Interviewer: What surface does this nanobody cover on its target, a bacterial helix-turn-helix transcriptional regulator?

Designer: An arginine-rich helix, the short loop after it and the start of the next helix. Everything I say about structures and binding is a prediction from modelled interfaces, not a measurement.

Interviewer: Here are the sequences, numbered straight along each chain without an antibody scheme.

Target: MRYEIGPRLRHFRRLRGMSQKELAARIGVSSGRVSNWEQGINRPDADVLAALCRALCVSADELLDVRLNRDDLSEEERQLIARYRSRPSMQPAVRILLGMGRPEDGADAPAGRVRAADGADGP

Starting nanobody: QVQLVESGGGSVQAGGSLRLSCAASGSVSRIISMGWYRQAPGKQRELVAAITSDGTTLYADFVKGRFTISRDNAKNTVYLQMNSLKPEDTAVYYCKALIEDPENPDEDVTYWGQGTQVTVSS

Modelled complex:
Amino acid sequence: MRYEIGPRLRHFRRLRGMSQKELAARIGVSSGRVSNWEQGINRPDADVLAALCRALCVSADELLDVRLNRDDLSEEERQLIARYRSRPSMQPAVRILLGMGRPEDGADAPAGRVRAADGADGP
Amino acid sequence: QVQLVESGGGSVQAGGSLRLSCAASGSVSRIISMGWYRQAPGKQRELVAAITSDGTTLYADFVKGRFTISRDNAKNTVYLQMNSLKPEDTAVYYCKALIEDPENPDEDVTYWGQGTQVTVSS
Repeated sequence: MRYEIGPRLRHFRRLRGMSQKELAARIGVSSGRVSNWEQGINRPDADVLAALCRALCVSADELLDVRLNRDDLSEEERQLIARYRSRPSMQPAVRILLGMGRPEDGADAPAGRVRAADGADGP
Repeated sequence: QVQLVESGGGSVQAGGSLRLSCAASGSVSRIISMGWYRQAPGKQRELVAAITSDGTTLYADFVKGRFTISRDNAKNTVYLQMNSLKPEDTAVYYCKALIEDPENPDEDVTYWGQGTQVTVSS
């Protein structure tokens, strides 16, 4: 129930191979501030949290341990999504089976053009 | 005092392989993580791969499965197996270690090796 950012900050800092001094330099604060956050003496300000996420290459929900329950996927659901993504030729048929409608709307849909819902929009 | 000694660098043709190693010696307390960075001339040093003491690995996106990091905890040594090398991989490769400071165990200390040259010719 009680969130403890200090231990999570220490965990992600160590995962990235950073000393407290190195992290502090990267985000423009004193190393004493980082030490106080990790010990639970102080908490980072909201604007500093963004800098921490960038420096540690973690998302805010991972750093703050905040999860939206409706976004949790079971193992079976993860496997379904992975197989769906790996088989683009089957995707129209799967959408029909699930009642999701067709990607075809209007006469003007380009051949072979698919919305980037399958993760092709990464970096 | 801790020293990191890299070995295994050199020249290789494109498509070839090299294996880097890095040994930590001296007054080594508990190693938290070890890893590899690289720096090409005129560019900033960038992460290649890292591994924690519990075996968790981290790879840069440009690695794309070509490199494998591993460690031998008994020898305080980390290895980087580099396969399918490209001319773009030409750089000085540096070992980095994050080690617990026994005097101040919450703060950790980083150490860097002197670097080893990797040259990949086309």

How do they meet?

Designer: CDR1 and CDR2 lie against the target's R14, L15 and R16. In CDR3, L98 covers target R14 and the G17, M18, S19 loop, K96 pairs with target E22, and D106 and D108 face the arginines. Each round is compared with the incumbent, the best design so far.

Interviewer: We begin with T52N+E100Q+T110R. Binder T52 rests on target L15, E100 grazes R14, and T110 lies against S19. What happens to complex formation?

Designer: It is predicted to be disfavoured. R110 gains a salt bridge to target E22, but the pose shifts and binder E107 loses its packing against Q20. The new charge pair may not repay that rearrangement.

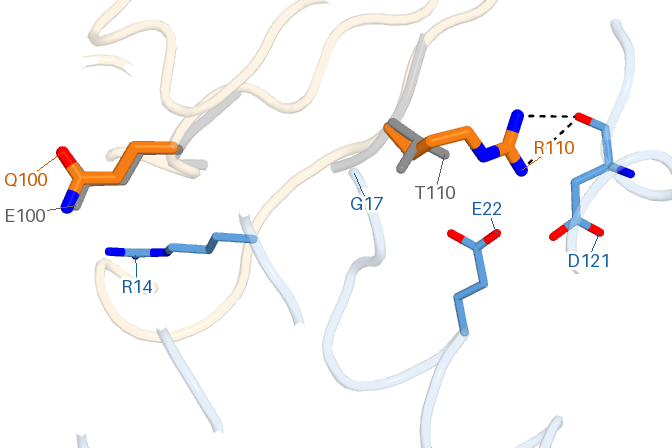
T110R and E100Q near target R14, G17 and E22, with old side chains gray, new ones orange and target residues blue. Each close-up shows one of several predicted models, with close polar atoms joined by dashes; the text goes by what most predictions agree on, which may be fewer bonds.

Interviewer: Take I32N+T52N, where I32 leans on target R14 and T52 on L15. Does that improve, impair or maintain binding?

Designer: It likely improves it, and this becomes the incumbent. In a shifted pose, N32 still meets R14, while N52 hydrogen-bonds to target H11 and the backbone of H11 and L15. Its amide may suit the helix end, but N52 made no such bonds in the previous round, so context seems to matter.

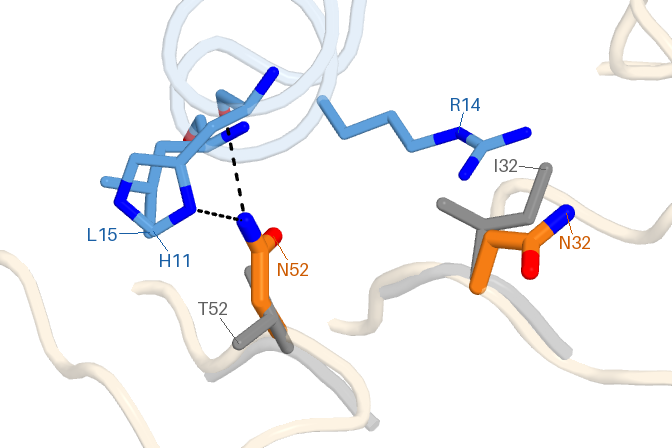
T52N and I32N beside target H11, R14 and L15.

Interviewer: In S33F+T56Y, S33 bonds to the backbone of target R14, and T56 touches H11 and L15. How does the variant compare?

Designer: It is predicted to fall short. F33 lies across target L15, R16 and G17, and Y56 touches only H11. The pose moves, and binder positions 33, 37 and 52 lose hydrogen bonds to the target backbone, which the added bulk may not make up for.

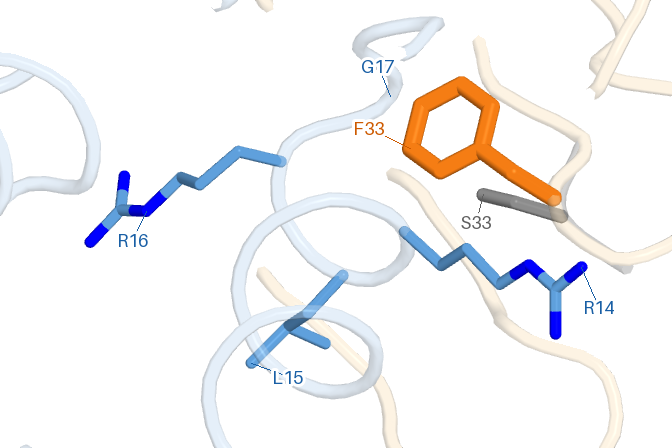
S33F with target R14, L15, R16 and G17.

Interviewer: Consider S33R+N52T+N104S. S33 bonds to target R14's backbone, N52 to H11 and L15, and N104 has no stable contact. Is the complex favoured?

Designer: It is predicted to be strongly disfavoured. R33 bonds to the backbone from target R14 to R16, but T52 merely touches L15, and binder Y37 loses its bond to R16. Adding positive charge beside target arginines may also cost something.

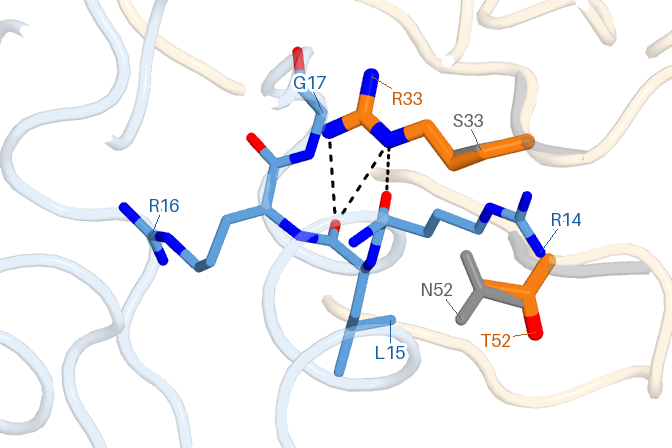
S33R and N52T near target R14 through G17.

Interviewer: What is your estimate for T56Y+D106H+T110S? T56 touches target H11 and L15, D106 pairs with R10 and contacts Q20 and Q39, and T110 brushes S19.

Designer: Binding likely improves, so all three substitutions carry forward. H106 gives up the salt bridge but hydrogen-bonds to target Q39, S110 bonds to E22, and Y56 rests on H11. Binder E107 also reaches target S35, and D108's backbone bonds to Q20. That wider polar network plausibly explains the gain, though no substitution is isolated.

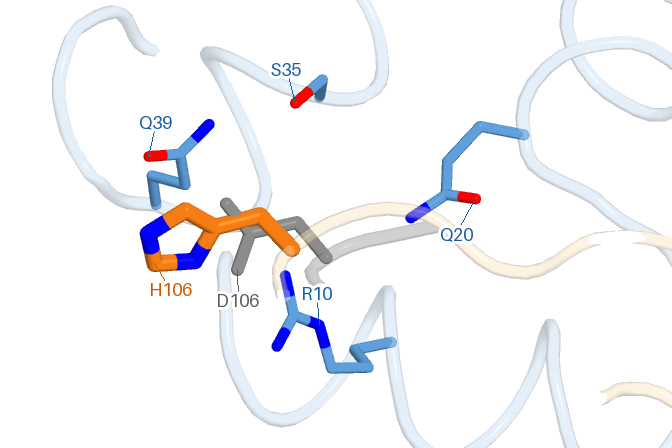
D106H among target R10, Q20, S35 and Q39.

Interviewer: With S33F+N52T, S33 bonds to target R14's backbone, and N52 now only skims H11 and L15. Does it exceed the incumbent?

Designer: It roughly retains the predicted binding, and the incumbent stays. F33 meets target G17, T52 meets L15, and binder E100 pairs with R14. Those gains seem to offset lost bonds to R14, R16 and Q39.

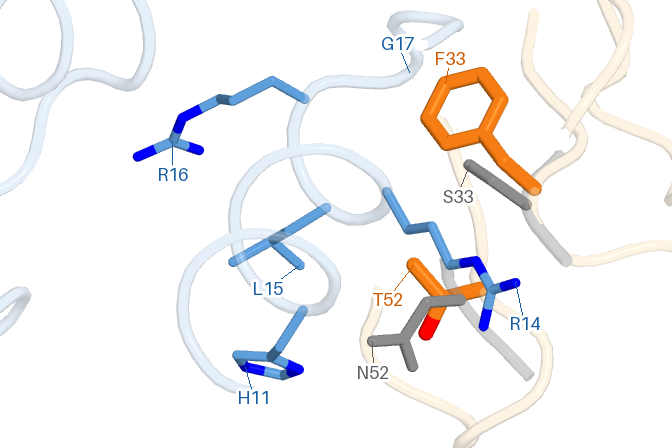
S33F and N52T near target H11, R14, L15 and G17.

Interviewer: D54G+S110I replaces D54, which grazes target H11, and S110, which bonds to E22. What is the effect on the complex?

Designer: Its formation is predicted to be disfavoured. G54 makes no lasting contact, and I110 settles against target S19. The pose shifts and binder K96 loses its salt bridge, so neither polar link to E22 survives, a plausible cause.

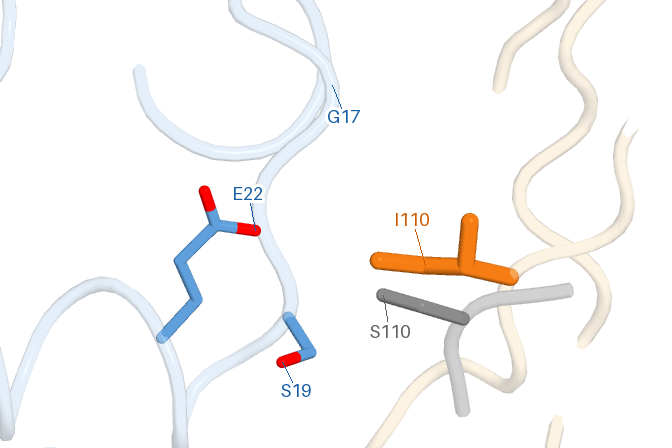
S110I beside target G17, S19 and E22.

Interviewer: And K96H+S110G? Both old residues engage target E22, and K96 also bonds to the backbone of G17.

Designer: That likely impairs binding severely. H96 simply rests against G17, and G110 loses touch with the target. Histidine is shorter than lysine and mostly uncharged, and glycine has no hydroxyl, so E22 probably goes unpartnered.

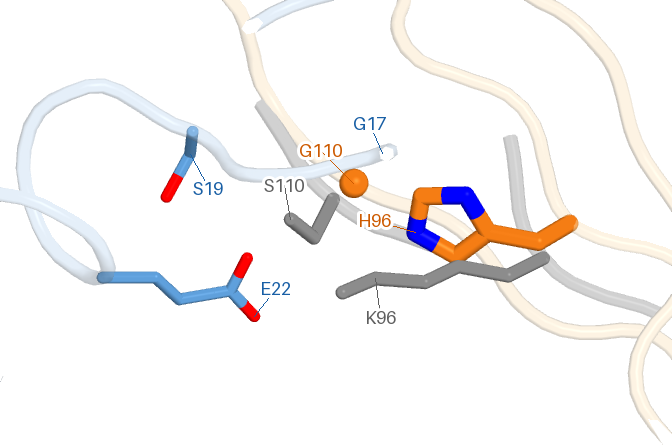
K96H and S110G near target G17, S19 and E22.

Interviewer: How does S33F+N52T+E103D compare? S33 bonds to target R14's backbone, N52 skims H11 and L15, and E103 has no stable contact.

Designer: It is expected to roughly match the incumbent, which stays. The contacts change as they do with S33F+N52T alone, and D103 stays clear of the target. Shortening that acid appears to make little difference.

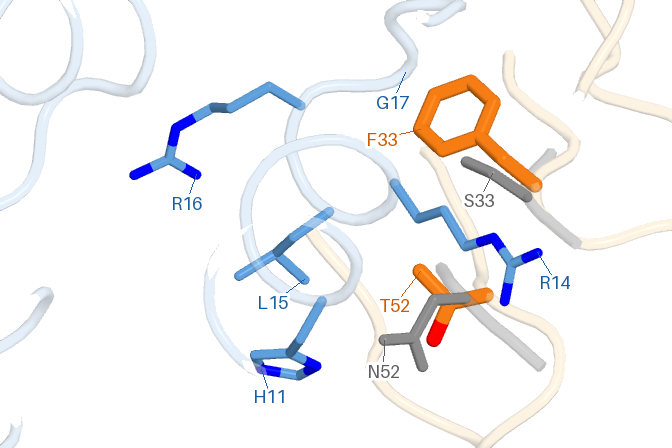
S33F and N52T with target H11 and R14 through G17.

Interviewer: Now S33N+L98W. S33 bonds to target R14's backbone, and L98 covers R14, G17, M18 and S19. What do you predict?

Designer: Complex formation is predicted to be heavily disfavoured, and no reliable pose emerges. Tryptophan may be too large for leucine's place against the loop, but I cannot separate it from N33.

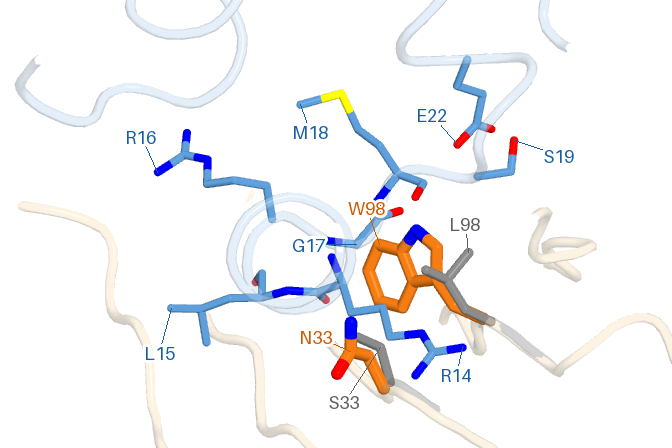
L98W and S33N overlaid near target R14 through S19 and E22.

Interviewer: In L58W+K96Q+E107S, L58 lies against target L15 and R16, K96 holds G17 and E22, and E107 bonds to S35. Does binding improve?

Designer: It is likely much impaired, with no trustworthy pose to inspect. Glutamine cannot make lysine's salt bridge, but three contact sites change together, so the cause remains open.

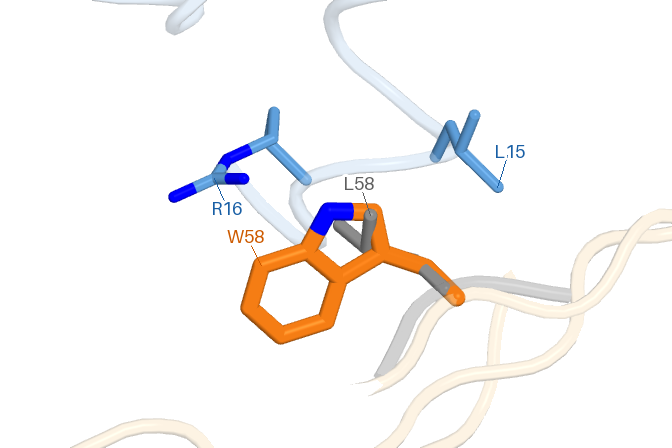
L58W overlaid beside target L15 and R16.

Interviewer: Where does Y56W+D108E stand? Y56 touches target H11, while D108 pairs with R13 and R14 and bonds through its backbone to Q20.

Designer: It is predicted to fall far short. W56 keeps H11 and E108 keeps the salt bridges, but the Q20 bond goes, as do the binder's bonds to Q39 and S35. The longer acid may displace the neighbouring CDR3 residues, though W56 could contribute.

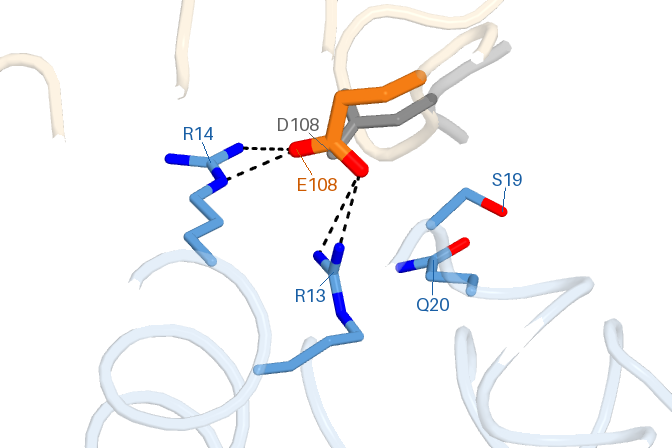
D108E with target R13, R14, S19 and Q20.

Interviewer: L58V+L98E changes the leucine on target L15 and R16, and the one covering R14 and the loop. How does the complex fare?

Designer: It is predicted to be strongly disfavoured, and the pose is too uncertain to read. Valine has less reach, and glutamate puts a charge where a nonpolar side chain sat. Either could weaken the fit.

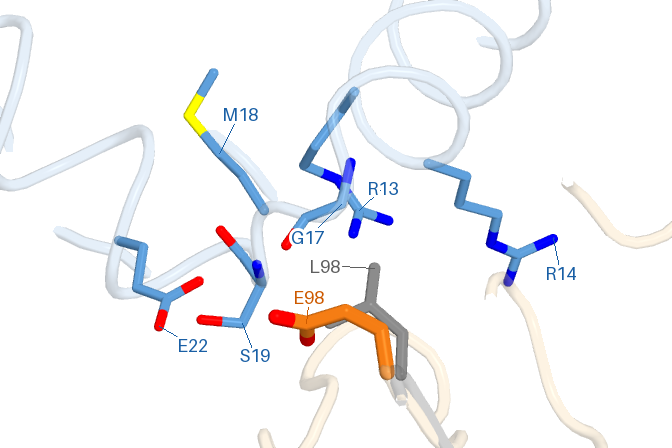
L98E overlaid near target R13, R14, G17, M18 and S19.

Interviewer: Estimate L58F+S110Q. L58 contacts target L15 and R16, and S110 bonds to E22.

Designer: It likely impairs binding greatly. F58 keeps the same partners, but Q110 lies against S19 instead of bonding to E22. Binder E107 and D108 also lose their bonds to S35 and Q20, suggesting that the larger side chains unsettle CDR3.

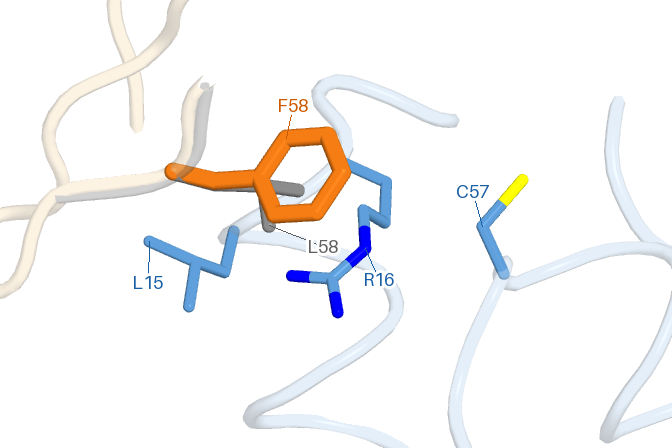
L58F near target L15, R16 and C57.

Interviewer: Does L98Y+D108S retain the incumbent's binding? L98 covers target R14 and the loop, and D108 engages R13, R14 and Q20.

Designer: It is expected to fall well short, and yields no dependable pose. Serine removes the charge facing the arginines, while tyrosine may crowd the loop. Their shares are unresolved.

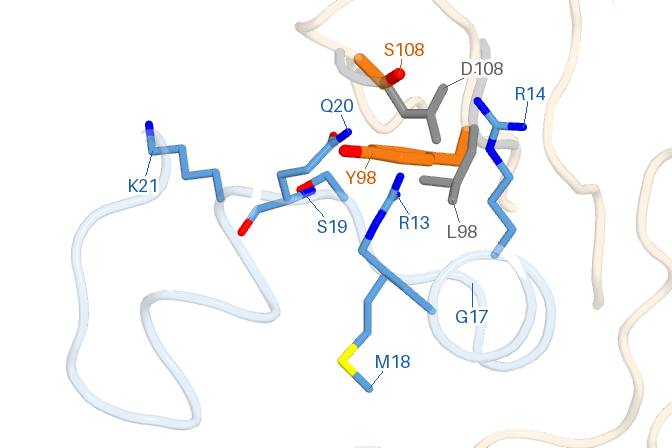
L98Y and D108S overlaid near target R13, R14 and G17 through K21.

Interviewer: What about D54T+Y56Q? D54 grazes target H11, and Y56 rests against it.

Designer: Complex formation is predicted to be essentially unaffected, so the incumbent stays. T54 has no stable contact, and Q56 only brushes H11 and L15. The aromatic ring therefore seems dispensable here.

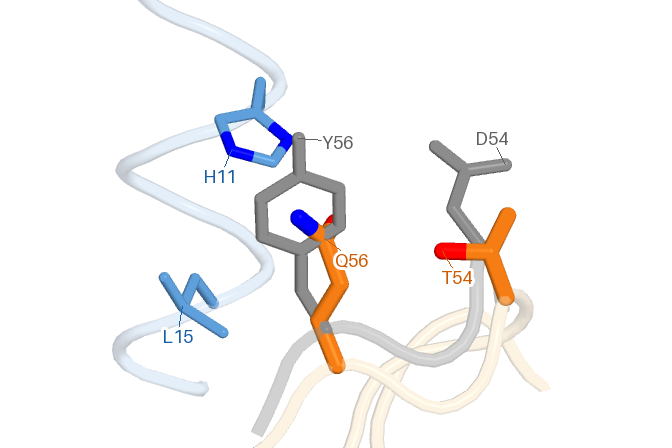
Y56Q and D54T beside target H11 and L15.

Interviewer: In L58W+H106E, L58 lies against target L15 and R16, and H106 bonds to Q39 and, through its backbone, Q20. Your estimate?

Designer: Binding is likely impaired by a wide margin. W58 keeps its partners, and E106 trades Q39 for a salt bridge to R10. Binder E107 and D108 lose their S35 and Q20 bonds, as with L58F+S110Q, so bulk at 58 may be a shared cause.

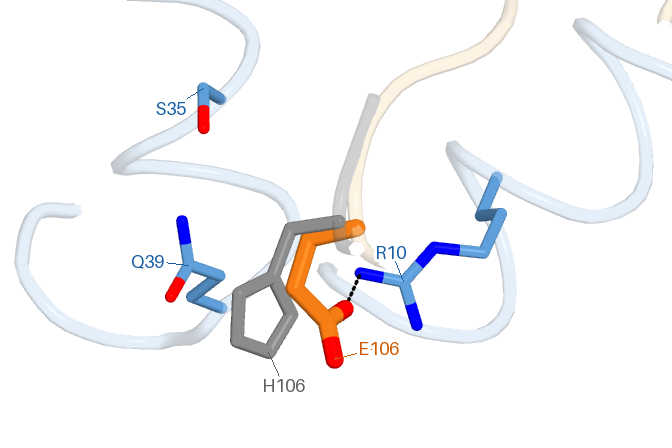
H106E with target R10, S35 and Q39.

Interviewer: How does N52H+H106T compare? N52 skims target H11 and L15, and H106 engages Q20 and Q39.

Designer: It is predicted to fall far short, without a credible pose. Threonine may be too short to reach Q39, or histidine too bulky at 52, but there are no contacts to settle it.

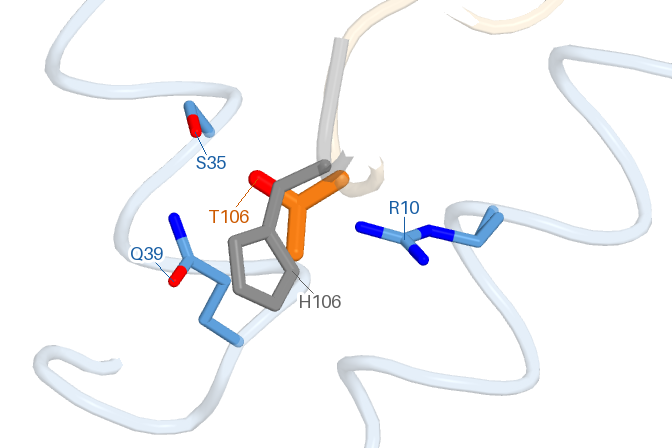
H106T overlaid near target R10, S35 and Q39.

Interviewer: Which design is best overall?

Designer: The one carrying I32N+T52N+T56Y+D106H+T110S. Its predicted binding is far better than the start's, with moderate confidence in the interface.

Its sequence: QVQLVESGGGSVQAGGSLRLSCAASGSVSRINSMGWYRQAPGKQRELVAAINSDGYTLYADFVKGRFTISRDNAKNTVYLQMNSLKPEDTAVYYCKALIEDPENPHEDVSYWGQGTQVTVSS

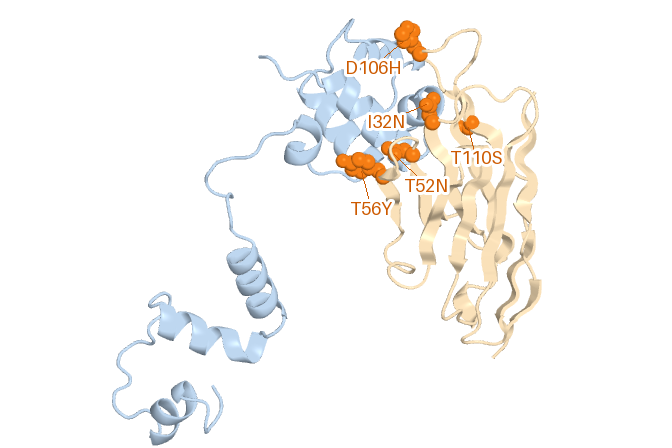
The whole final complex, with the target pale blue, the binder pale orange and side chains that differ from the start as orange spheres.

Interviewer: What does this target want from a binder?

Designer: The predictions favour an interface carried largely by CDR3. That means leucine at 98 against the target loop, aspartate at 108 facing R13 and R14, and lysine at 96 with a small hydroxyl at 110 for E22. Histidine at 106 and glutamate at 107 extend the hydrogen bonding to target Q39 and S35.

Elsewhere, the favoured design has binder N32 against target R14, S33 and Y37 bonding to the target backbone, and leucine at 58 against L15 and R16. Binder positions 54, 56 and 103 look more tolerant, and F33 with T52 is an even trade.

The predictions argue against resizing either leucine, putting a long or nonpolar side chain at 110, removing the charge at 96, or gaining a salt bridge at the expense of the surrounding hydrogen bonds. Since substitutions come in groups, these preferences remain inferences.